The binder covers a surface of a Pseudomonadota clan AA aspartic protease made of several strands, a helical segment and neighbouring loops, where nonpolar and charged side chains lie side by side. It is a helical minibinder of 65 residues. All structures and effects on binding described here come from computational prediction, and none has been measured in a laboratory.

Target sequence: MGLVYQHIRLSNAANPQMEEIDAKALVDSGAIDLCIPALVAKQLKLEAIEQRIVTFADGRKEAVDYVGPVKVEVFGRHAFTGAMVMGDVVLLGAIPMESMDVLVDPRRMQLIPNPENPNIPGALAMGVRAVRKDSE

Starting binder sequence: SETPEERRARRRAKHVARLIRIIRKHGLDADETRYVIENLREFNEEGYYDRAIRVLERQLARLEQ

Computed backbone of the complex, before any changes:
Amino acid sequence: MGLVYQHIRLSNAANPQMEEIDAKALVDSGAIDLCIPALVAKQLKLEAIEQRIVTFADGRKEAVDYVGPVKVEVFGRHAFTGAMVMGDVVLLGAIPMESMDVLVDPRRMQLIPNPENPNIPGALAMGVRAVRKDSE
Amino acid sequence: SETPEERRARRRAKHVARLIRIIRKHGLDADETRYVIENLREFNEEGYYDRAIRVLERQLARLEQ
């Protein structure tokens, strides 16, 4: 079984002077948050806002820095989120995936835009007023 | 019990609440605040970030007063 990787772009959403980083991210919907290595956080000048507790597979708990706001881009879709500072590879977790409406195609083992919404390039071009409720 | 649509709405609300917490704790200056607002507005699909934008607009008003 192969791992799913995807090149994404990361930037500091609060600072236009910071250059974007192209990162080969491991797609991991088992992770909740975006995770970035300390070097990436430092390069983007993302300082710790607070700490969050992470539980590892062996049950061990550890406090890690939580930084942001991070701007994530893939397929012309964008998410704004915090990130856990941990590990040595960027992990693209469930929150940014759901925010950008992207998912893993299990046949190709690739990250793809949700087939139901394939052409939403970040900003909605026109407002759509449907008769359906948004809160369901 | 919880439908898929309800779960997505709940997770969206939690995501935006966490983003608001980041904004409030960051101590952004006026220029930074304005830049974040511009970013969120440009990519505000279906009002996803409306609440975060309102928080930032109030913050910007305070910083400029």

Each round compares a variant with the parent sequence, the best design up to that point. Mutations always refer to the binder.

In round 1, H15M with F43V appears strongly detrimental to predicted binding. In the parent, His15 on helix 1 hydrogen-bonds to the backbone of target Phe80 and touches Ile95, while Phe43 on helix 2 rests against target Lys71, His78 and Phe80. The variant sits differently, with Met15 against target Glu98 and Val43 against target Met109. Either replacement could be responsible, and neither is kept.

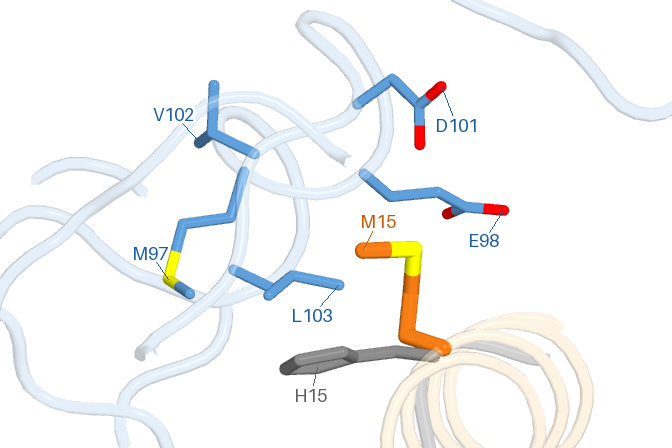
H15M near target Met97, Glu98 and Asp101, with the old binder laid onto the new pose, the old side chain gray, the new one orange and target residues blue. Only one of the repeated predictions is pictured each time, with dashes for its possible hydrogen bonds; the text counts only contacts that most of the models share.

In round 2, the prediction for A9H with H15R is a large loss. The binder no longer has a reliable placement. Because Ala9 on helix 1 has no persistent target contact, the likelier cause is the long, charged arginine replacing His15 beside the target backbone.

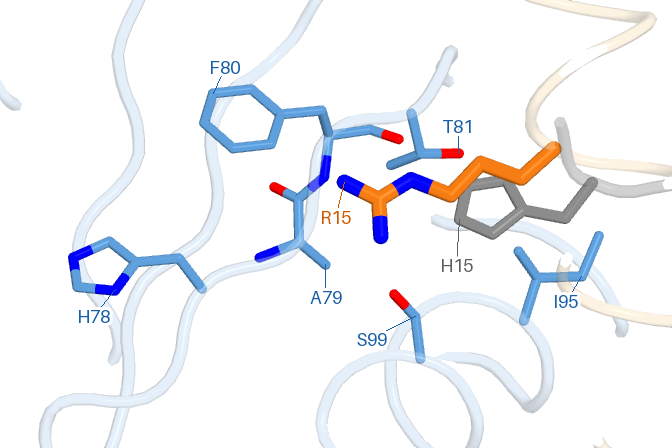
H15R laid onto the parent pose, near target Ala79, Phe80 and Ile95.

With Y49D in place in round 3, the binder is predicted to fall far short of the parent sequence. Tyr49 on helix 3 lies against target Phe80 and hydrogen-bonds to its backbone and to target Ser99. The aspartate variant cannot be placed with confidence, probably because it removes an aromatic ring and brings a charge to a nonpolar surface.

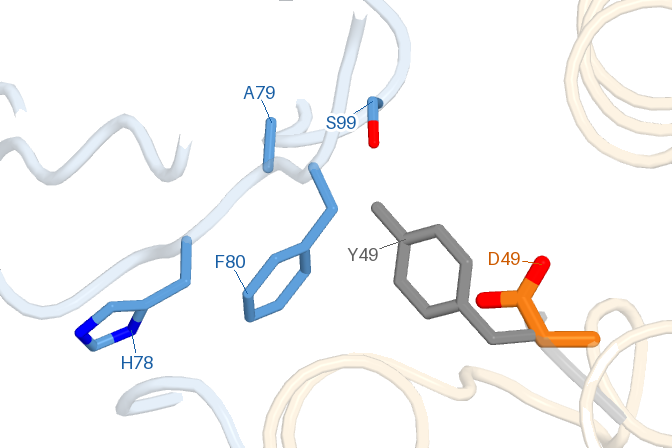
Y49D laid onto the parent pose, near target His78, Phe80 and Ser99.

In round 4, predicted affinity for the F43Y variant goes up. The ring keeps its contacts with target Lys71, His78 and Phe80, and the side chain now hydrogen-bonds to target Glu73. Tyrosine seems to suit this spot by preserving the packing while offering a hydroxyl to nearby polar groups. Binder Lys14 also gains a salt bridge to target Glu98. This variant becomes the parent sequence.

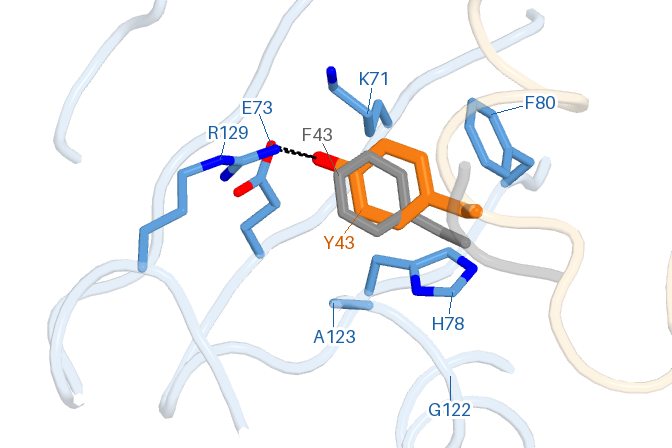
F43Y with target Lys71, Glu73, His78 and Phe80.

When H26S and N39E enter the binder in round 5, modelled affinity rises. On helix 1, position 26 exchanges contact with target Ile49 for a hydrogen bond to the backbone of target Gly68. On helix 2, Asn39 touches target Phe80 and hydrogen-bonds to Lys71 and the Ala13 backbone, whereas Glu39 forms a salt bridge with that lysine. Either new polar interaction may contribute, and both mutations are carried forward.

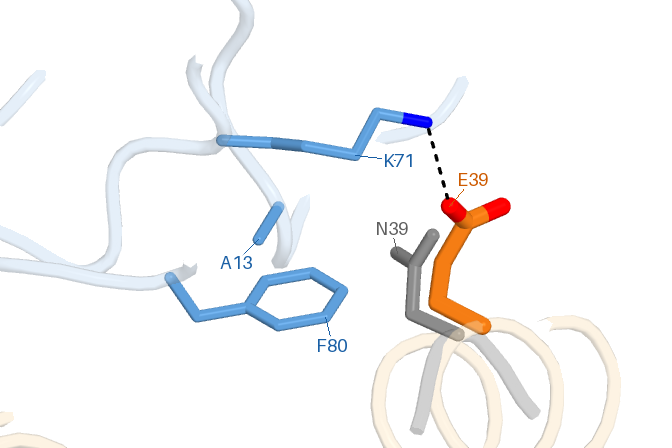
N39E with target Ala13, Lys71 and Phe80.

The computed outcome of H15Y with Y49A in round 6 is a large loss of binding. In the parent, His15 meets target Ala79, Ser99 and the Phe80 backbone, and Tyr49 meets target His78 and Phe80. No dependable complex emerges for the variant, which could reflect crowding at position 15, a cavity at position 49, or both.

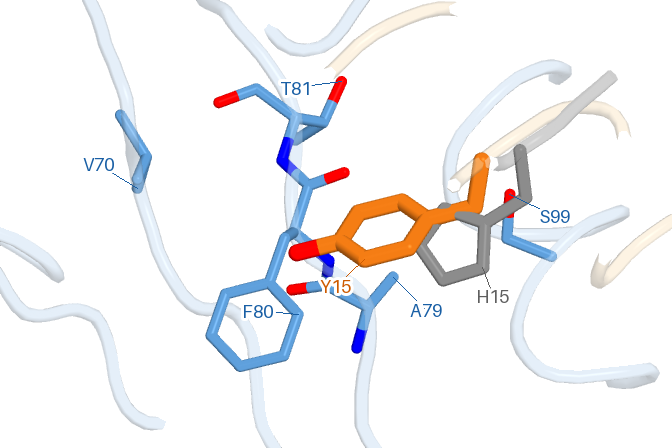
H15Y laid onto the parent pose, near target Ala79, Phe80 and Ser99.

In round 7, Y49F appears inconsequential for predicted binding. Phenylalanine gives up the hydrogen bond and packing with target His78 but stays against target Phe80. Set beside Y49D, this suggests that the ring matters more than its hydroxyl. The parent keeps Tyr49.

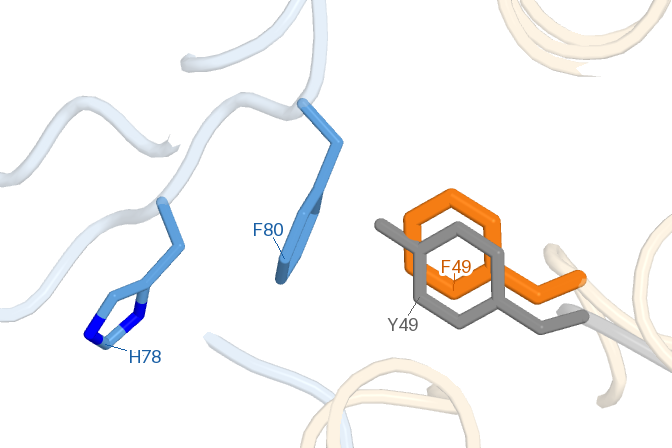
Y49F with target His78 and Phe80.

The binding prediction for R21Q in round 8 is essentially no change. Arg21 on helix 1 forms a salt bridge with target Glu50 but also lies near the positive target Arg52. Glutamine makes no lasting contact, so the lost attraction and the relieved repulsion may cancel. Arg21 stays.

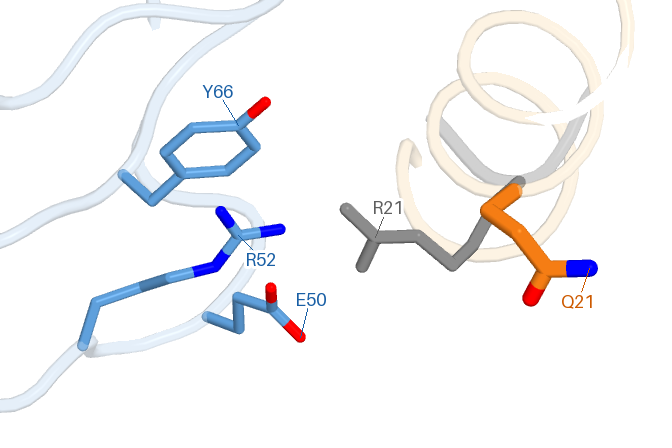
R21Q with target Glu50, Arg52 and Tyr66.

With K14R and V36L in round 9, the binder is predicted to outperform the parent sequence. Arg14 on helix 1 preserves the salt bridge to target Glu98, while position 36 on helix 2 shifts its contact from target Ala14 to Ala13. The larger leucine may fit this loop better, although its effect is not isolated. Both mutations are adopted, even though binder Arg21 and Ser26 lose their polar links to the target.

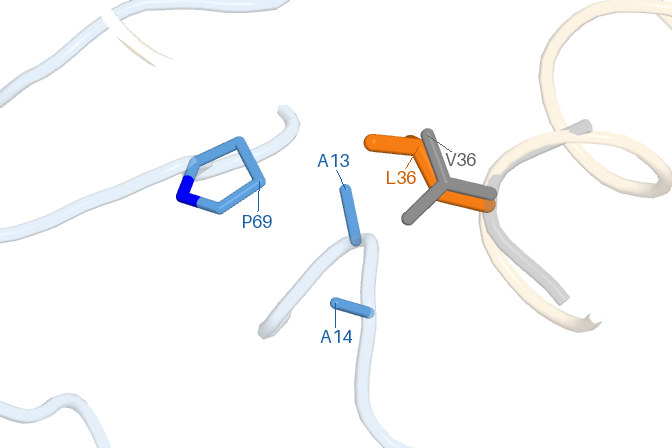
V36L with target Ala13, Ala14 and Pro69.

In round 10, predicted affinity for the variant carrying H15N and E38A stays about the same. Asn15 lacks the histidine's contacts with target Ala79 and Phe80 but hydrogen-bonds to both the backbone and side chain of target Ser99. A compact polar residue thus seems an acceptable substitute. Position 38 on helix 2 has no regular partner in either form, and the parent is unchanged.

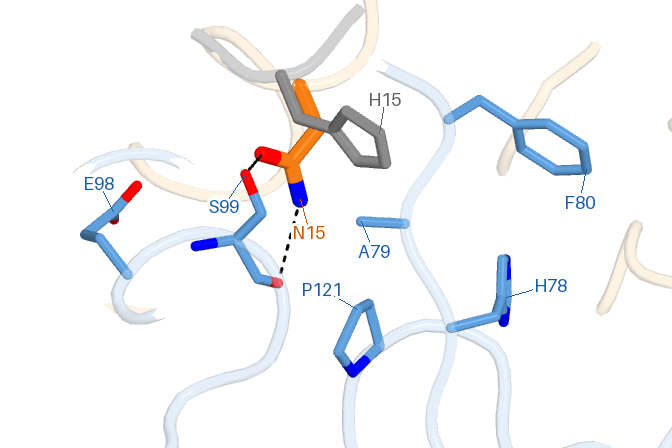
H15N with target Ala79, Phe80 and Ser99.

When Y35L and E39I are introduced in round 11, expected affinity falls sharply. In the parent, Tyr35 on helix 2 spans the target loop from Ala13 to Pro16, and Glu39 pairs with target Lys71. The aliphatic replacements offer neither a broad ring nor a polar partner for the lysine, and either loss might explain why the binder's placement becomes uncertain.

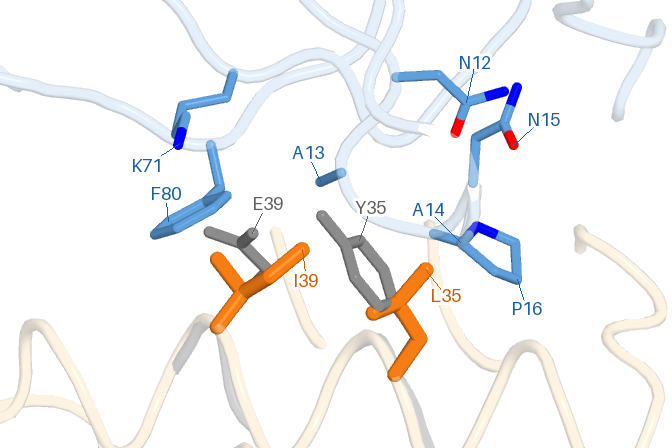
Y35L and E39I laid onto the parent pose, near target Ala13 to Pro16 and Lys71.

The modelled outcome of E32F with Y35H in round 12 is no real change in binding. His35 still covers target Ala14, Asn15 and Pro16, though not Ala13. Nearby on helix 2, Phe32 keeps the glutamate's contact with target Ala14 and adds Asn15. A smaller ring at position 35 seems sufficient, at least with this neighbour. Neither mutation is retained.

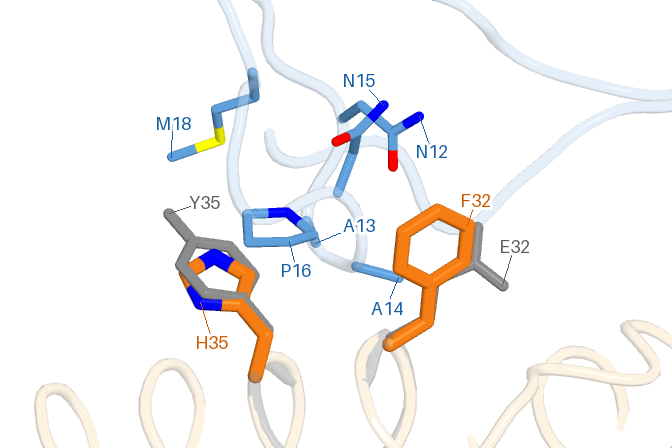
Y35H and E32F with target Ala13, Ala14, Asn15 and Pro16.

In round 13, L19K appears highly detrimental to predicted binding. Leu19 on helix 1 sits against target Phe80, and the lysine variant finds no well-defined binding mode. The cost of burying a charge beside that aromatic ring is a plausible cause.

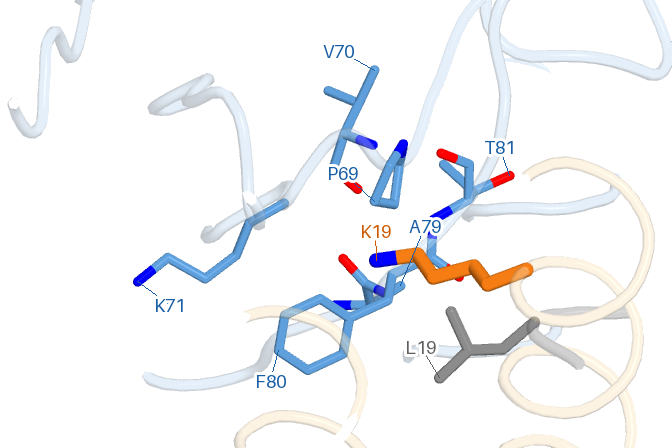
L19K laid onto the parent pose, near target Pro69, Lys71 and Phe80.

For K25R with E38A in round 14, the prediction is no appreciable change. Arg25 on helix 1 keeps the salt bridge to target Glu50 but loses the lysine's packing against Ile49 and Glu50, suggesting that either basic residue serves. Position 38 again has no regular partner, and the parent stands.

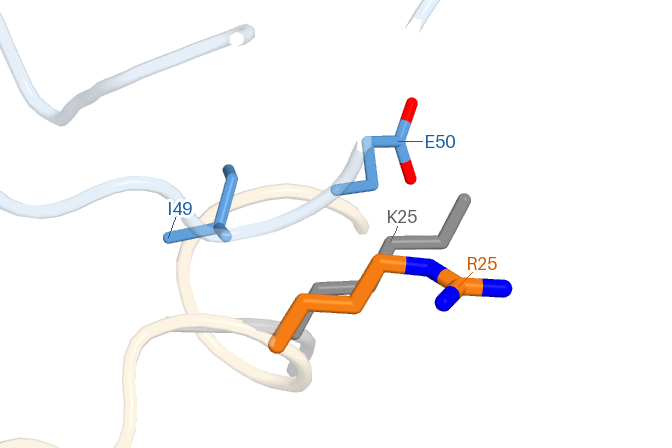
K25R with target Ile49 and Glu50.

With R14K and E45D in round 15, the binder is expected to match the parent sequence. Lysine still pairs with target Glu98. In the binder's loop, the shorter Asp45 loses the glutamate's contact with target Pro121 and its hydrogen bond to the Gly122 backbone, so these seem dispensable. The result also hints that V36L matters more than K14R in round 9. The parent is retained.

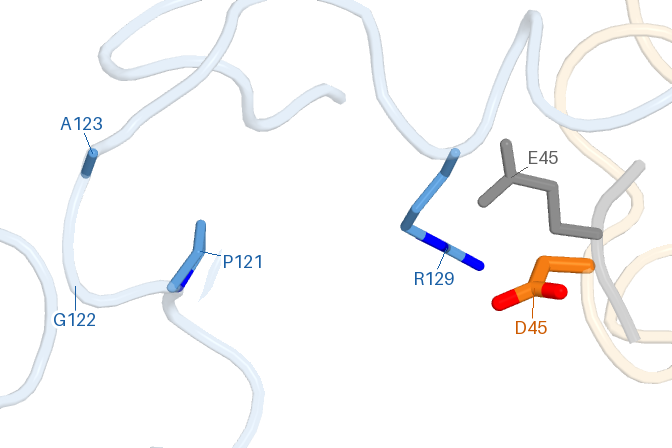
E45D with target Pro121 and Gly122.

In round 16, predicted affinity for the variant with R14E and H15R drops steeply, and no convincing complex forms. Glu14 puts a negative charge where arginine pairs with target Glu98, while Arg15 repeats a substitution from round 2. Repulsion and poor fit could both contribute.

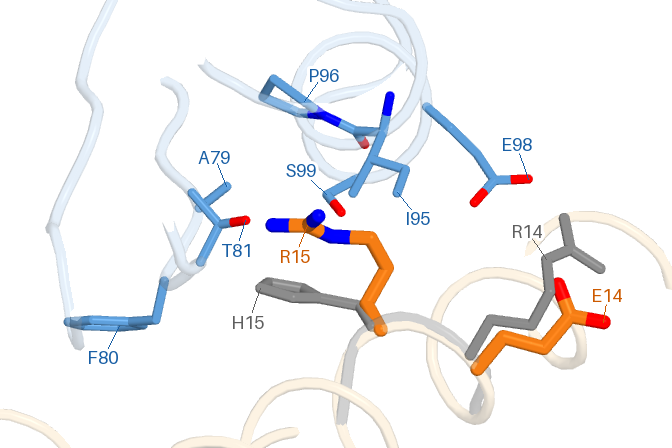
H15R and R14E laid onto the parent pose, near target Phe80, Glu98 and Ser99.

When H15K and L19V are combined in round 17, computed affinity falls a long way. The binder's position is unresolved, so any explanation rests on the parent. Lysine brings a charge to the histidine's site between target Ala79 and Ser99, and valine may be too short to reach target Phe80 as leucine does.

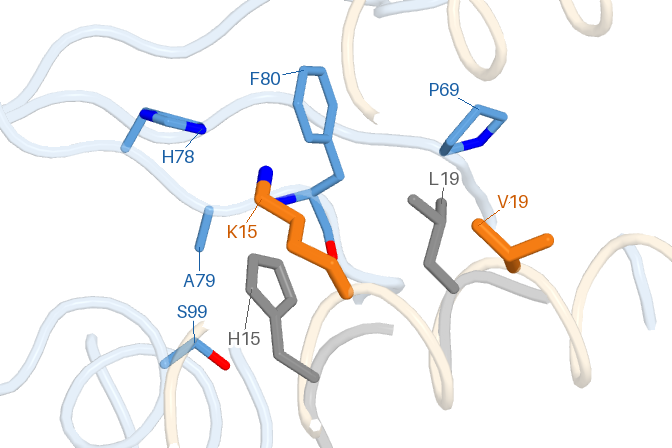
H15K and L19V laid onto the parent pose, near target Ala79, Phe80 and Ser99.

The predicted outcome of R11A with E39Q in round 18 is no real change in binding. On helix 1, Ala11 still touches target Glu98 but loses the arginine's contact with Ser99 and salt bridge to Asp101. Gln39 replaces the salt bridge to target Lys71 with a hydrogen bond and touches target Phe80. Neither binder charge seems essential, and the variant is not adopted.

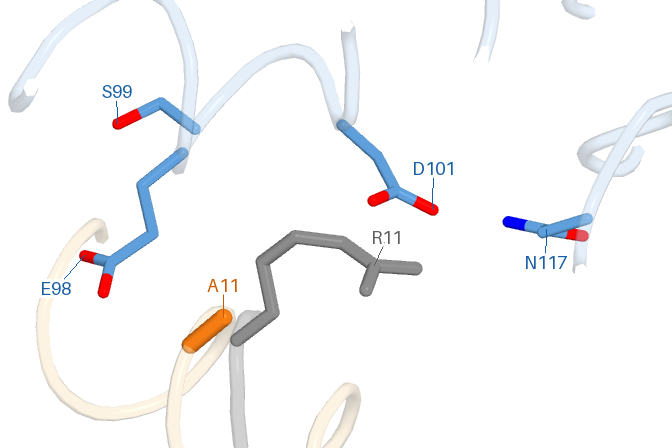
R11A with target Glu98, Ser99 and Asp101.

The best design of the series is the round 9 variant, carrying K14R, H26S, V36L, N39E and F43Y. It is predicted to bind far better than the starting sequence, and its interface is modelled with confidence.

Final binder sequence: SETPEERRARRRARHVARLIRIIRKSGLDADETRYLIEELREYNEEGYYDRAIRVLERQLARLEQ

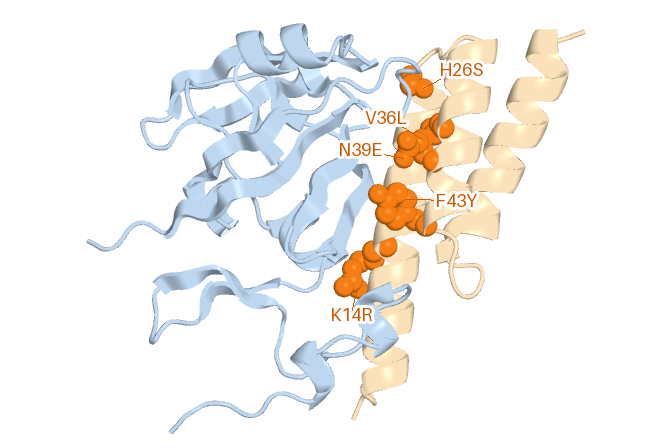
The whole final complex, with the target pale blue, the binder pale orange and the side chains that differ from the start as orange spheres.

The predictions favor a binder that surrounds target Phe80 with nonpolar side chains: leucine at position 19, an aromatic ring at 49, and tyrosine at 43, whose hydroxyl can reach target Lys71 or Glu73. Binder Leu40 joins this cluster but is not varied. They also favor a compact polar residue at position 15, either histidine or asparagine. Paired mutations point, less firmly, to a ring at 35 and leucine at 36 against the target's Ala13 to Pro16 loop, glutamate or glutamine at 39 facing target Lys71, serine at 26, and a basic residue at 14 facing target Glu98. Binder positions 11, 21, 25, 32, 38 and 45 tolerate the replacements tried. The clearest thing to avoid is a charge in place of the nonpolar packing at 19 or 49. Long or bulky replacements at 15 also accompany large predicted losses every time, though always alongside a second mutation.